# Nanobody design against a bacterial protein-tyrosine-phosphatase

The starting design is a 126-residue nanobody that sits with all three CDR loops against a mostly helical patch of its target, a protein-tyrosine-phosphatase from the Terrabacteria group. Every structure and every effect on binding described here comes from computation, not from experiment.

Target sequence: MSVQVIYPDDVWWLVPEKLAGMSRPPLEDLPQLYQAGMRGIVSVMDEPSGIEEYKKEGFQALWLPITGGKPPTVEQVKQFVQFAEPLIENNRPVVVHCTSGNRRTGTLLAAYLIAKGENLEKAIALVQEVRPTAELRDVQKQFLFDLPQLLN

Starting nanobody: QVQLQESGGGLVQPGSSLRLSCAASGFTFSLYAMHWVRQAPGKGPEWVSIISLLGGVTNYATSVKGRFSISRDNPSKTLYLQMNSLRPEDSAVYYCARSKGLLGIGSSSLSGVDYRGQGTQVTVSS

This is the structural model for those sequences.
Amino acid sequence: MSVQVIYPDDVWWLVPEKLAGMSRPPLEDLPQLYQAGMRGIVSVMDEPSGIEEYKKEGFQALWLPITGGKPPTVEQVKQFVQFAEPLIENNRPVVVHCTSGNRRTGTLLAAYLIAKGENLEKAIALVQEVRPTAELRDVQKQFLFDLPQLLN
Amino acid sequence: QVQLQESGGGLVQPGSSLRLSCAASGFTFSLYAMHWVRQAPGKGPEWVSIISLLGGVTNYATSVKGRFSISRDNPSKTLYLQMNSLRPEDSAVYYCARSKGLLGIGSSSLSGVDYRGQGTQVTVSS
């Protein structure tokens, strides 16, 4: 019997087949994630667990620790863009995760769109359209509002 | 390979409207800011307009501001230029073009584009 490897159900796509979010993947799901086609994985957990396992399973991995409920820093947004852009341009999809795959993940993905030149309202609307549970906190929205000026 | 195909040009009278379309393929359309550029006979190319990835930010050359409107539809990978109140000096070949790199919105200029299409002719005369 031929079995098609599909992405875990929790993977949500900001940009189809290029850039996604998810909750923290169980270690036993990493082979499925890789075989389905994921190649980059970014953890925004505030501790480094999982990163070495991601590398062992063949992912390009980046750790950008964000305290729960807080926004990323401008430097972390720049690091994320520098990591993700070459992968996406070479058809190597990237997924970002925190614990639940909602607020910290959604904030960083919205920040990516703003770093690419998009406005705040459109960036947040897309994240919430594809992940309705990503209800960003006020401090996260304020960071996104400030981000264009901070990137100058 | 990047492909951009413009359409919708034609011969119209002053004061008329036209809507140009550009079909994109060969790249992830939703990841690029997009431009319109035009070139009149015997002149160098002139930047016309830019639109951000999701359409939330637009900008225009002073010569067309208030008369032209850029838009996009990411599901259909199509860029548009609505041209109202056309003047004889708007006569040109119009090209859609893809923005370079990360900071496409800050590059409201010819130096900010990397690929363009074959163009569509717009002629405004009585």

Numbering is sequential along each chain and follows no antibody scheme. In CDR1, Thr28 rests on target Lys18, while Leu31 lies against target Val15 and Tyr112 and has a backbone hydrogen bond to Lys116. CDR2 gathers around target Glu118, which is hydrogen-bonded by binder Ser52 and, through backbone bonds, by Leu53, Leu54 and Gly56. In CDR3, Leu102 meets target Val81 and Ile105 meets target Gly117.

Each round applies changes to the reference, the best nanobody so far, beginning with this one.

Round 1. Gly56Gln with Ile105Met gives a much poorer predicted binder. In the reference, binder Gly56 has backbone hydrogen bonds to target Glu118 and Asn119, and binder Ile105 leans on target Gly117. The variant cannot be placed reliably on the target. Glutamine may crowd the close approach of CDR2, but its effect cannot be separated from the methionine's. Neither is kept.

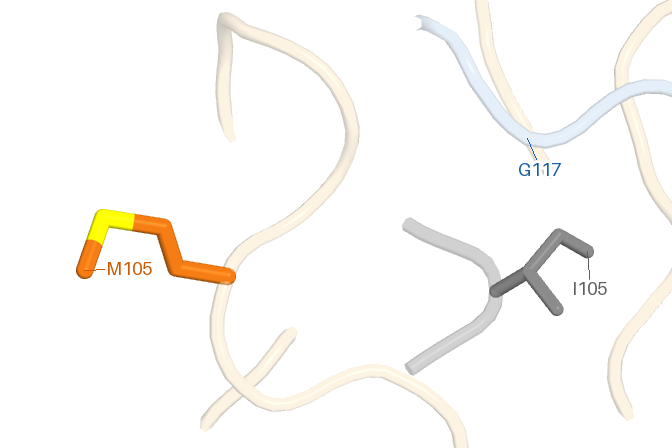
Ile105Met near target Gly117, with the variant laid onto the reference pose, the old side chain gray, the new one orange and the target blue. Here and below, any dashes link polar atoms that lie close in one sampled model; only those that persist from model to model count as bonds in the text.

Round 2. With Leu53Glu and Gly56His, the modelled interaction gets much weaker. Binder Leu53 lies against target Lys116 and shares a backbone hydrogen bond with target Glu118. No dependable pose emerges for the variant. A carboxylate at 53 could repel Glu118, and a histidine ring may be too bulky at 56. The reference stays.

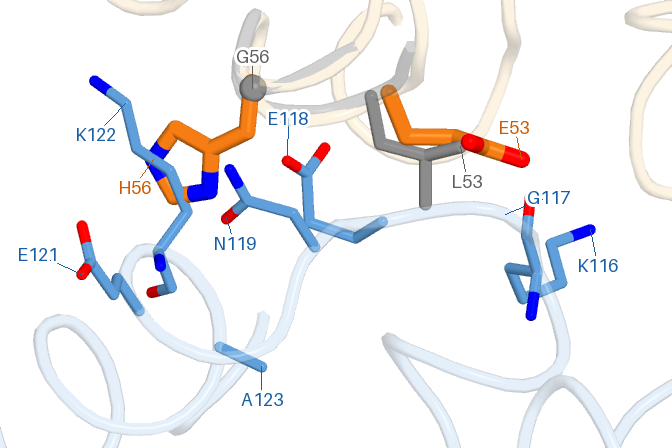
Leu53Glu and Gly56His, overlaid on the reference pose beside target Lys116, Glu118 and Asn119.

Round 3. Leu54Asn and Gly55Ala weaken predicted binding sharply. In CDR2, Leu54 covers target Glu118, Lys122 and Leu126, while Gly55 only grazes the first two. The variant's position is uncertain, but polar asparagine is plausibly a poor partner for the hydrocarbon parts of Lys122 and Leu126, and alanine could restrict the turn. Both are dropped.

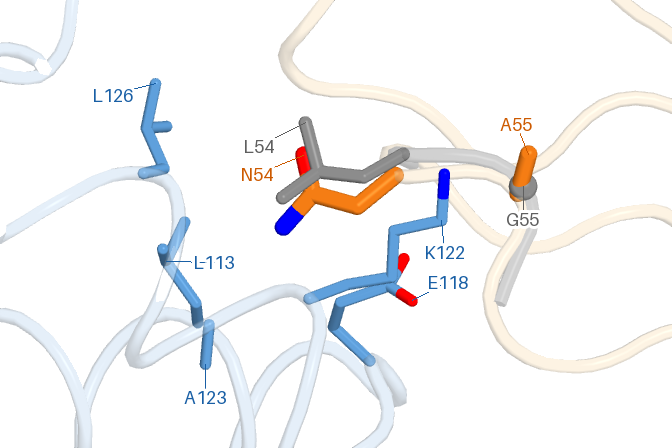
Leu54Asn and Gly55Ala, superimposed on the reference pose with target Glu118, Lys122 and Leu126.

Round 4. Pairing Gly56Gln with Leu102Tyr makes a far poorer predicted binder. Leu102 in CDR3 has a simple hydrophobic contact with target Val81, which a larger ring with a polar tip might not reproduce. The variant has no trustworthy placement. Gly56Gln is shared with round 1 and so is suspect, although neither round isolates it. The reference is unchanged.

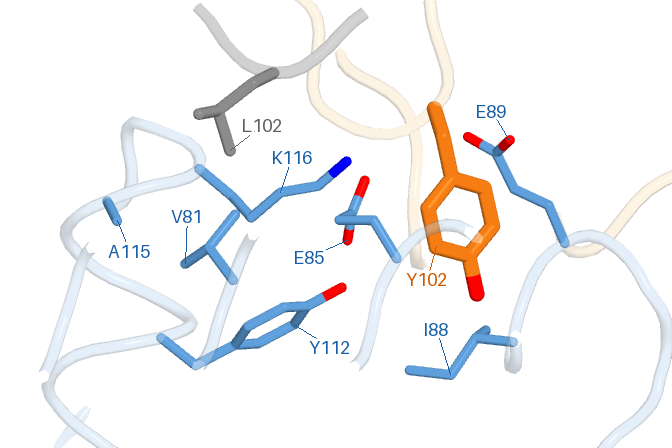
Leu102Tyr, laid onto the reference pose near target Val81, Glu85 and Tyr112.

Round 5. After Leu54Glu and Ile105Glu, the modelled interaction is much weaker. Two hydrophobic binder side chains, one against target Glu118, Lys122 and Leu126 and the other against Gly117, become acidic, and no clear pose remains. Lost packing and repulsion from Glu118 are reasonable explanations, despite the nearby lysine. The pair is discarded.

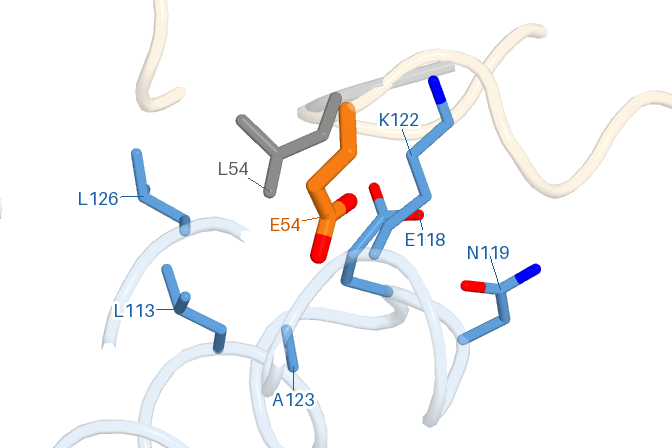
Leu54Glu, overlaid on the reference pose among target Glu118, Lys122 and Leu126.

Round 6. Ser30Ile and Leu31Phe, both in CDR1, cause a large drop in predicted binding. Binder Ser30 only brushes target Val15, whereas binder Leu31 fits against target Val15 and Tyr112. The new contacts cannot be read with confidence. Both replacements are larger and may exceed the room available, and neither is carried forward.

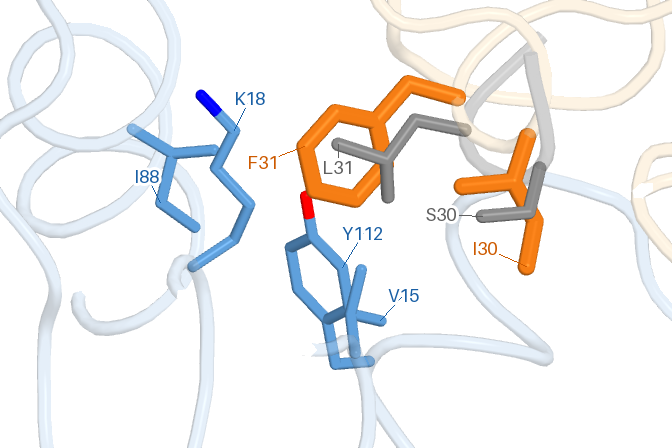
Ser30Ile and Leu31Phe with target Val15, Lys18, Ile88 and Tyr112.

Round 7. Val57Tyr plus Lys100Asn yields a much poorer predicted binder. Val57 in CDR2 rests on target Asn119, and Lys100 in CDR3 has no lasting contact with the target. The variant lacks a reliable pose, so the contacts cannot distinguish added bulk at 57 from an indirect effect on CDR3. The starting design remains the reference.

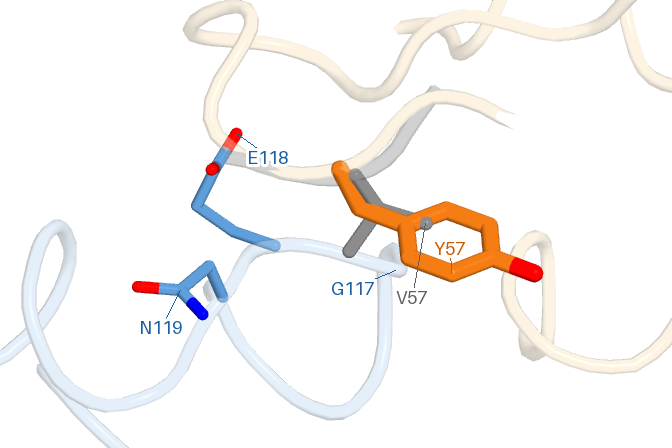
Val57Tyr beside target Gly117, Glu118 and Asn119.

Round 8. With Gly101Leu and Ile105Pro, the modelled interaction gets stronger. Where binder Gly101 hardly reaches target Lys116, leucine lies against target Val81, Glu85 and Lys116. Position 105 exchanges target Gly117 for Asn152. CDR1 also gains hydrogen bonds, from Thr28 to target Glu89 and from Tyr32 to target Glu85. Leucine probably fills space between the valine and the carbon chains of the charged residues, and proline may stiffen CDR3, though their shares of the gain are unknown. This variant becomes the reference.

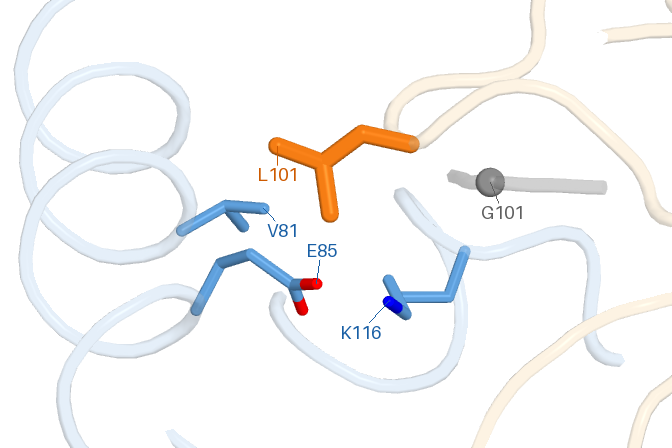
Gly101Leu with target Val81, Glu85 and Lys116.

Round 9. Thr28Gln and Pro105Leu make predicted binding far weaker. In the reference, binder Thr28 has two kinds of hydrogen bond to target Glu89, one involving backbone, and binder Pro105 sits against target Asn152. The variant finds no convincing pose. Glutamine may be too long to preserve threonine's bonding geometry, and leucine lacks proline's backbone restraint. Both are rejected.

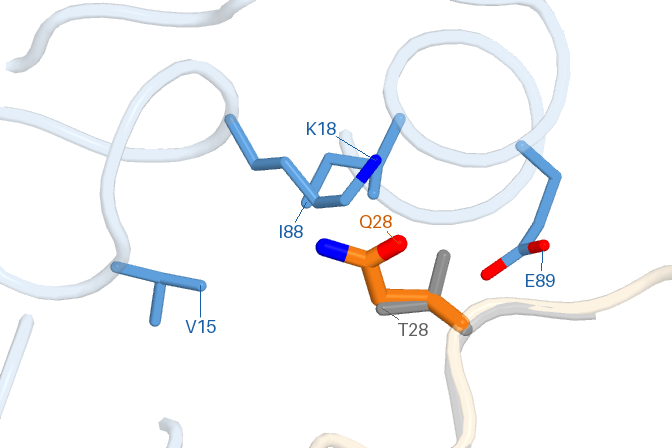
Thr28Gln, superimposed on the reference pose near target Lys18, Ile88 and Glu89.

Round 10. Leu54Tyr with Gly56Ser gives a better predicted binder. Binder Tyr54 keeps the contacts with target Glu118 and Lys122 and regains the one with Leu126, though the backbone hydrogen bond to Glu118 goes. Binder Ser56 hydrogen-bonds to Glu118 in place of glycine's backbone bond, and Pro105 now also meets target Gln149. The ring may cover the helix surface more fully, while a small hydroxyl suits a nearby carboxylate. Both changes pass into the reference.

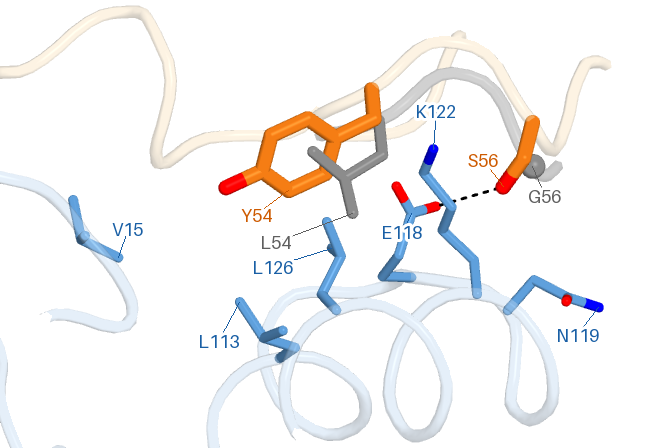
Leu54Tyr and Gly56Ser with target Glu118, Asn119, Lys122 and Leu126.

Round 11. Leu101Tyr and Leu103Ile leave the modelled interaction much weaker. Binder Leu101 is by now against target Val81, Gln82, Glu85 and Lys116. Binder Leu103 lies over target Lys116 and Gly117, with a main-chain hydrogen bond to the backbone of Ala115. The variant cannot be positioned with confidence. Tyrosine may overfill the space at 101, and isoleucine's branch near the backbone could disturb that bond. The reference holds.

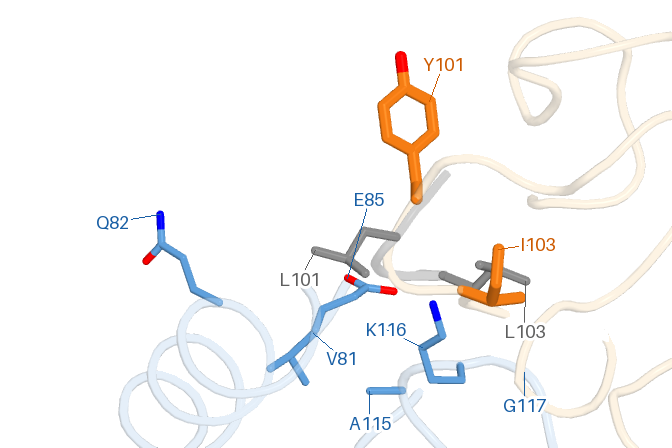
Leu101Tyr and Leu103Ile with target Val81, Glu85, Ala115 and Lys116.

Round 12. Tyr54Thr and Gly55Asp produce a poorer predicted binder. Binder Thr54 adds hydrogen bonds to target Glu118 and still touches Lys122, but falls short of Leu126. Binder Asp55 has no steady partner, and Leu53 gains contact with target Glu118. The new bonds apparently do not offset the lost hydrophobic contact, the extra negative charge near Glu118, or both. Neither change is kept.

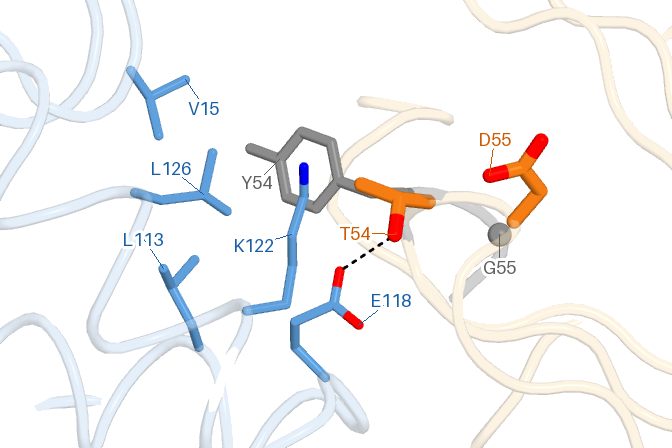
Tyr54Thr and Gly55Asp beside target Glu118, Lys122 and Leu126.

Round 13. Predicted binding falls steeply with the pair Tyr54Phe and Gly104Met.

Hmm: edits first. Fix it.Round 13. With Tyr54Phe and Gly104Met, predicted binding falls steeply. Binder Phe54 stays against target Glu118 and Leu126 and recovers a backbone hydrogen bond to Glu118, but loses Lys122. Binder Gly104 skims target Pro148 and Leu151, whereas methionine finds no stable contact. Three CDR3 contacts also vanish: Leu101 with target Gln82, Leu102 with target Lys78 and Leu103 with target Lys116. This suggests that replacing glycine distorts the loop, although the missing hydroxyl at 54 may matter too. The variant is set aside.

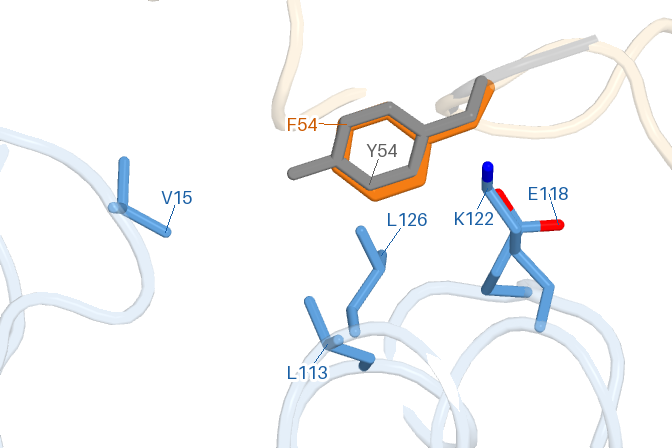
Tyr54Phe with target Glu118, Lys122 and Leu126.

Round 14. Phe27Lys together with Leu53Phe is a much poorer predicted binder. Phe27 in CDR1 only brushes target Glu89, and Leu53 in CDR2 rests on target Lys116. With no reliable pose, the cause is open: Phe27 may support the shape of its own loop, or a ring may not fit at 53. The reference stays.

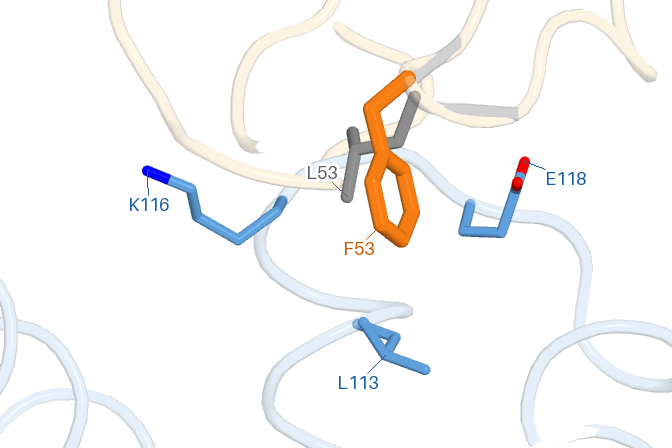
Leu53Phe, laid onto the reference pose near target Leu113, Lys116 and Glu118.

Round 15. Ser56Gly and Pro105Ile restore two starting residues, and the modelled interaction gets much weaker. Binder position 56 loses its hydrogen bond to target Glu118, and position 105 leaves target Gln149 and Asn152 for a faint touch on Gly117. Binder Leu101 also loses target Val81, Gln82 and Lys116, which suggests that its fit depends on Pro105, Ser56 or both. Neither reversion is kept.

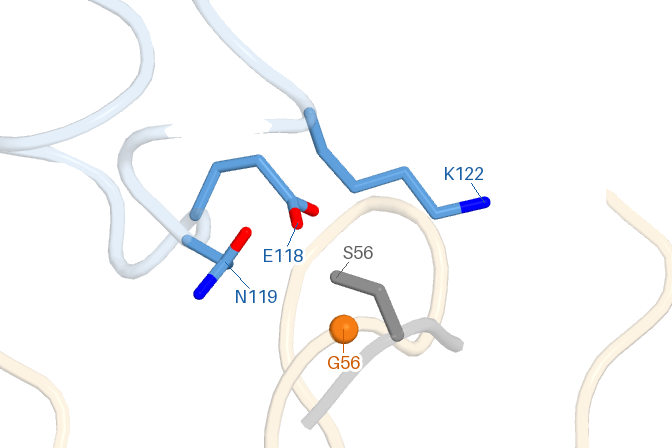
Ser56Gly beside target Glu118, Asn119 and Lys122.

Round 16. Leu103Met and Ser111Asp, both in CDR3, strengthen the modelled interaction. Binder Met103 keeps leucine's main-chain hydrogen bond with target Ala115 and its contacts with Lys116 and Gly117. Position 111 has no steady target contact before or after, and binder Leu101 loses target Lys116. The contacts do not explain the gain. Both changes enter the reference.

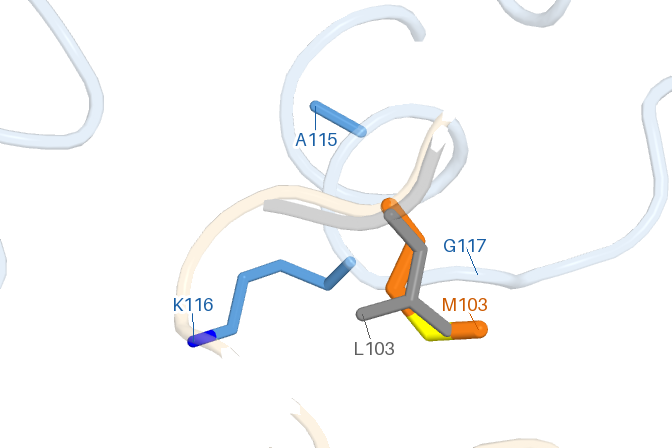
Leu103Met with target Ala115, Lys116 and Gly117.

The best design overall is that of round 16, a far better predicted binder than the start. It carries Leu54Tyr, Gly56Ser, Gly101Leu, Leu103Met, Ile105Pro and Ser111Asp.

Final nanobody: QVQLQESGGGLVQPGSSLRLSCAASGFTFSLYAMHWVRQAPGKGPEWVSIISLYGSVTNYATSVKGRFSISRDNPSKTLYLQMNSLRPEDSAVYYCARSKLLMGPGSSSLDGVDYRGQGTQVTVSS

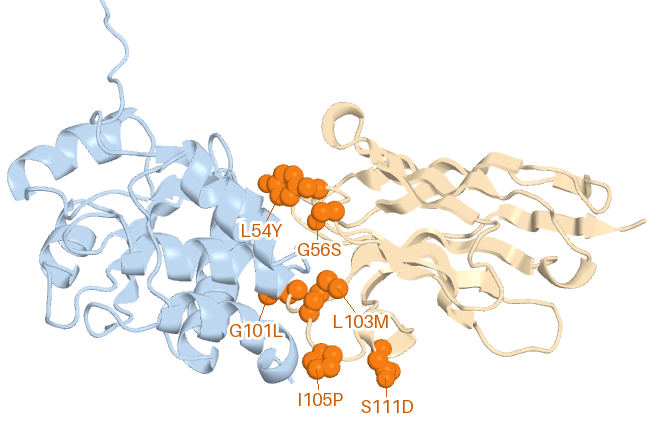
The whole final complex, with the target pale blue, the binder pale orange and the side chains that differ from the start as orange spheres.

Because changes always come in pairs, preferences at single positions are inferences. In CDR2, the predictions favor small hydroxyl side chains at 52 and 56 to hydrogen-bond with target Glu118, leucine at 53 against target Lys116, and tyrosine at 54 spanning target Glu118, Lys122 and Leu126. In CDR3, they favor leucines at 101 and 102 on the target helix around Val81, methionine at 103 over target Lys116 and Gly117 with its backbone bond to Ala115 intact, glycine at 104, and proline at 105 against target Gln149 and Asn152. CDR1 completes the modelled interface, with Thr28 and Tyr32 hydrogen-bonding to target Glu89 and Glu85 respectively, and Leu31 against target Val15 and Ile88.

The predictions disfavor variants with acidic residues at binder positions 53 to 55, near target Glu118, short polar residues at 54, or large side chains at 56. They also disfavor those that put aromatic rings at 31, 53, 57, 101 or 102, or that disturb the binder's Gly104 and Pro105 pair.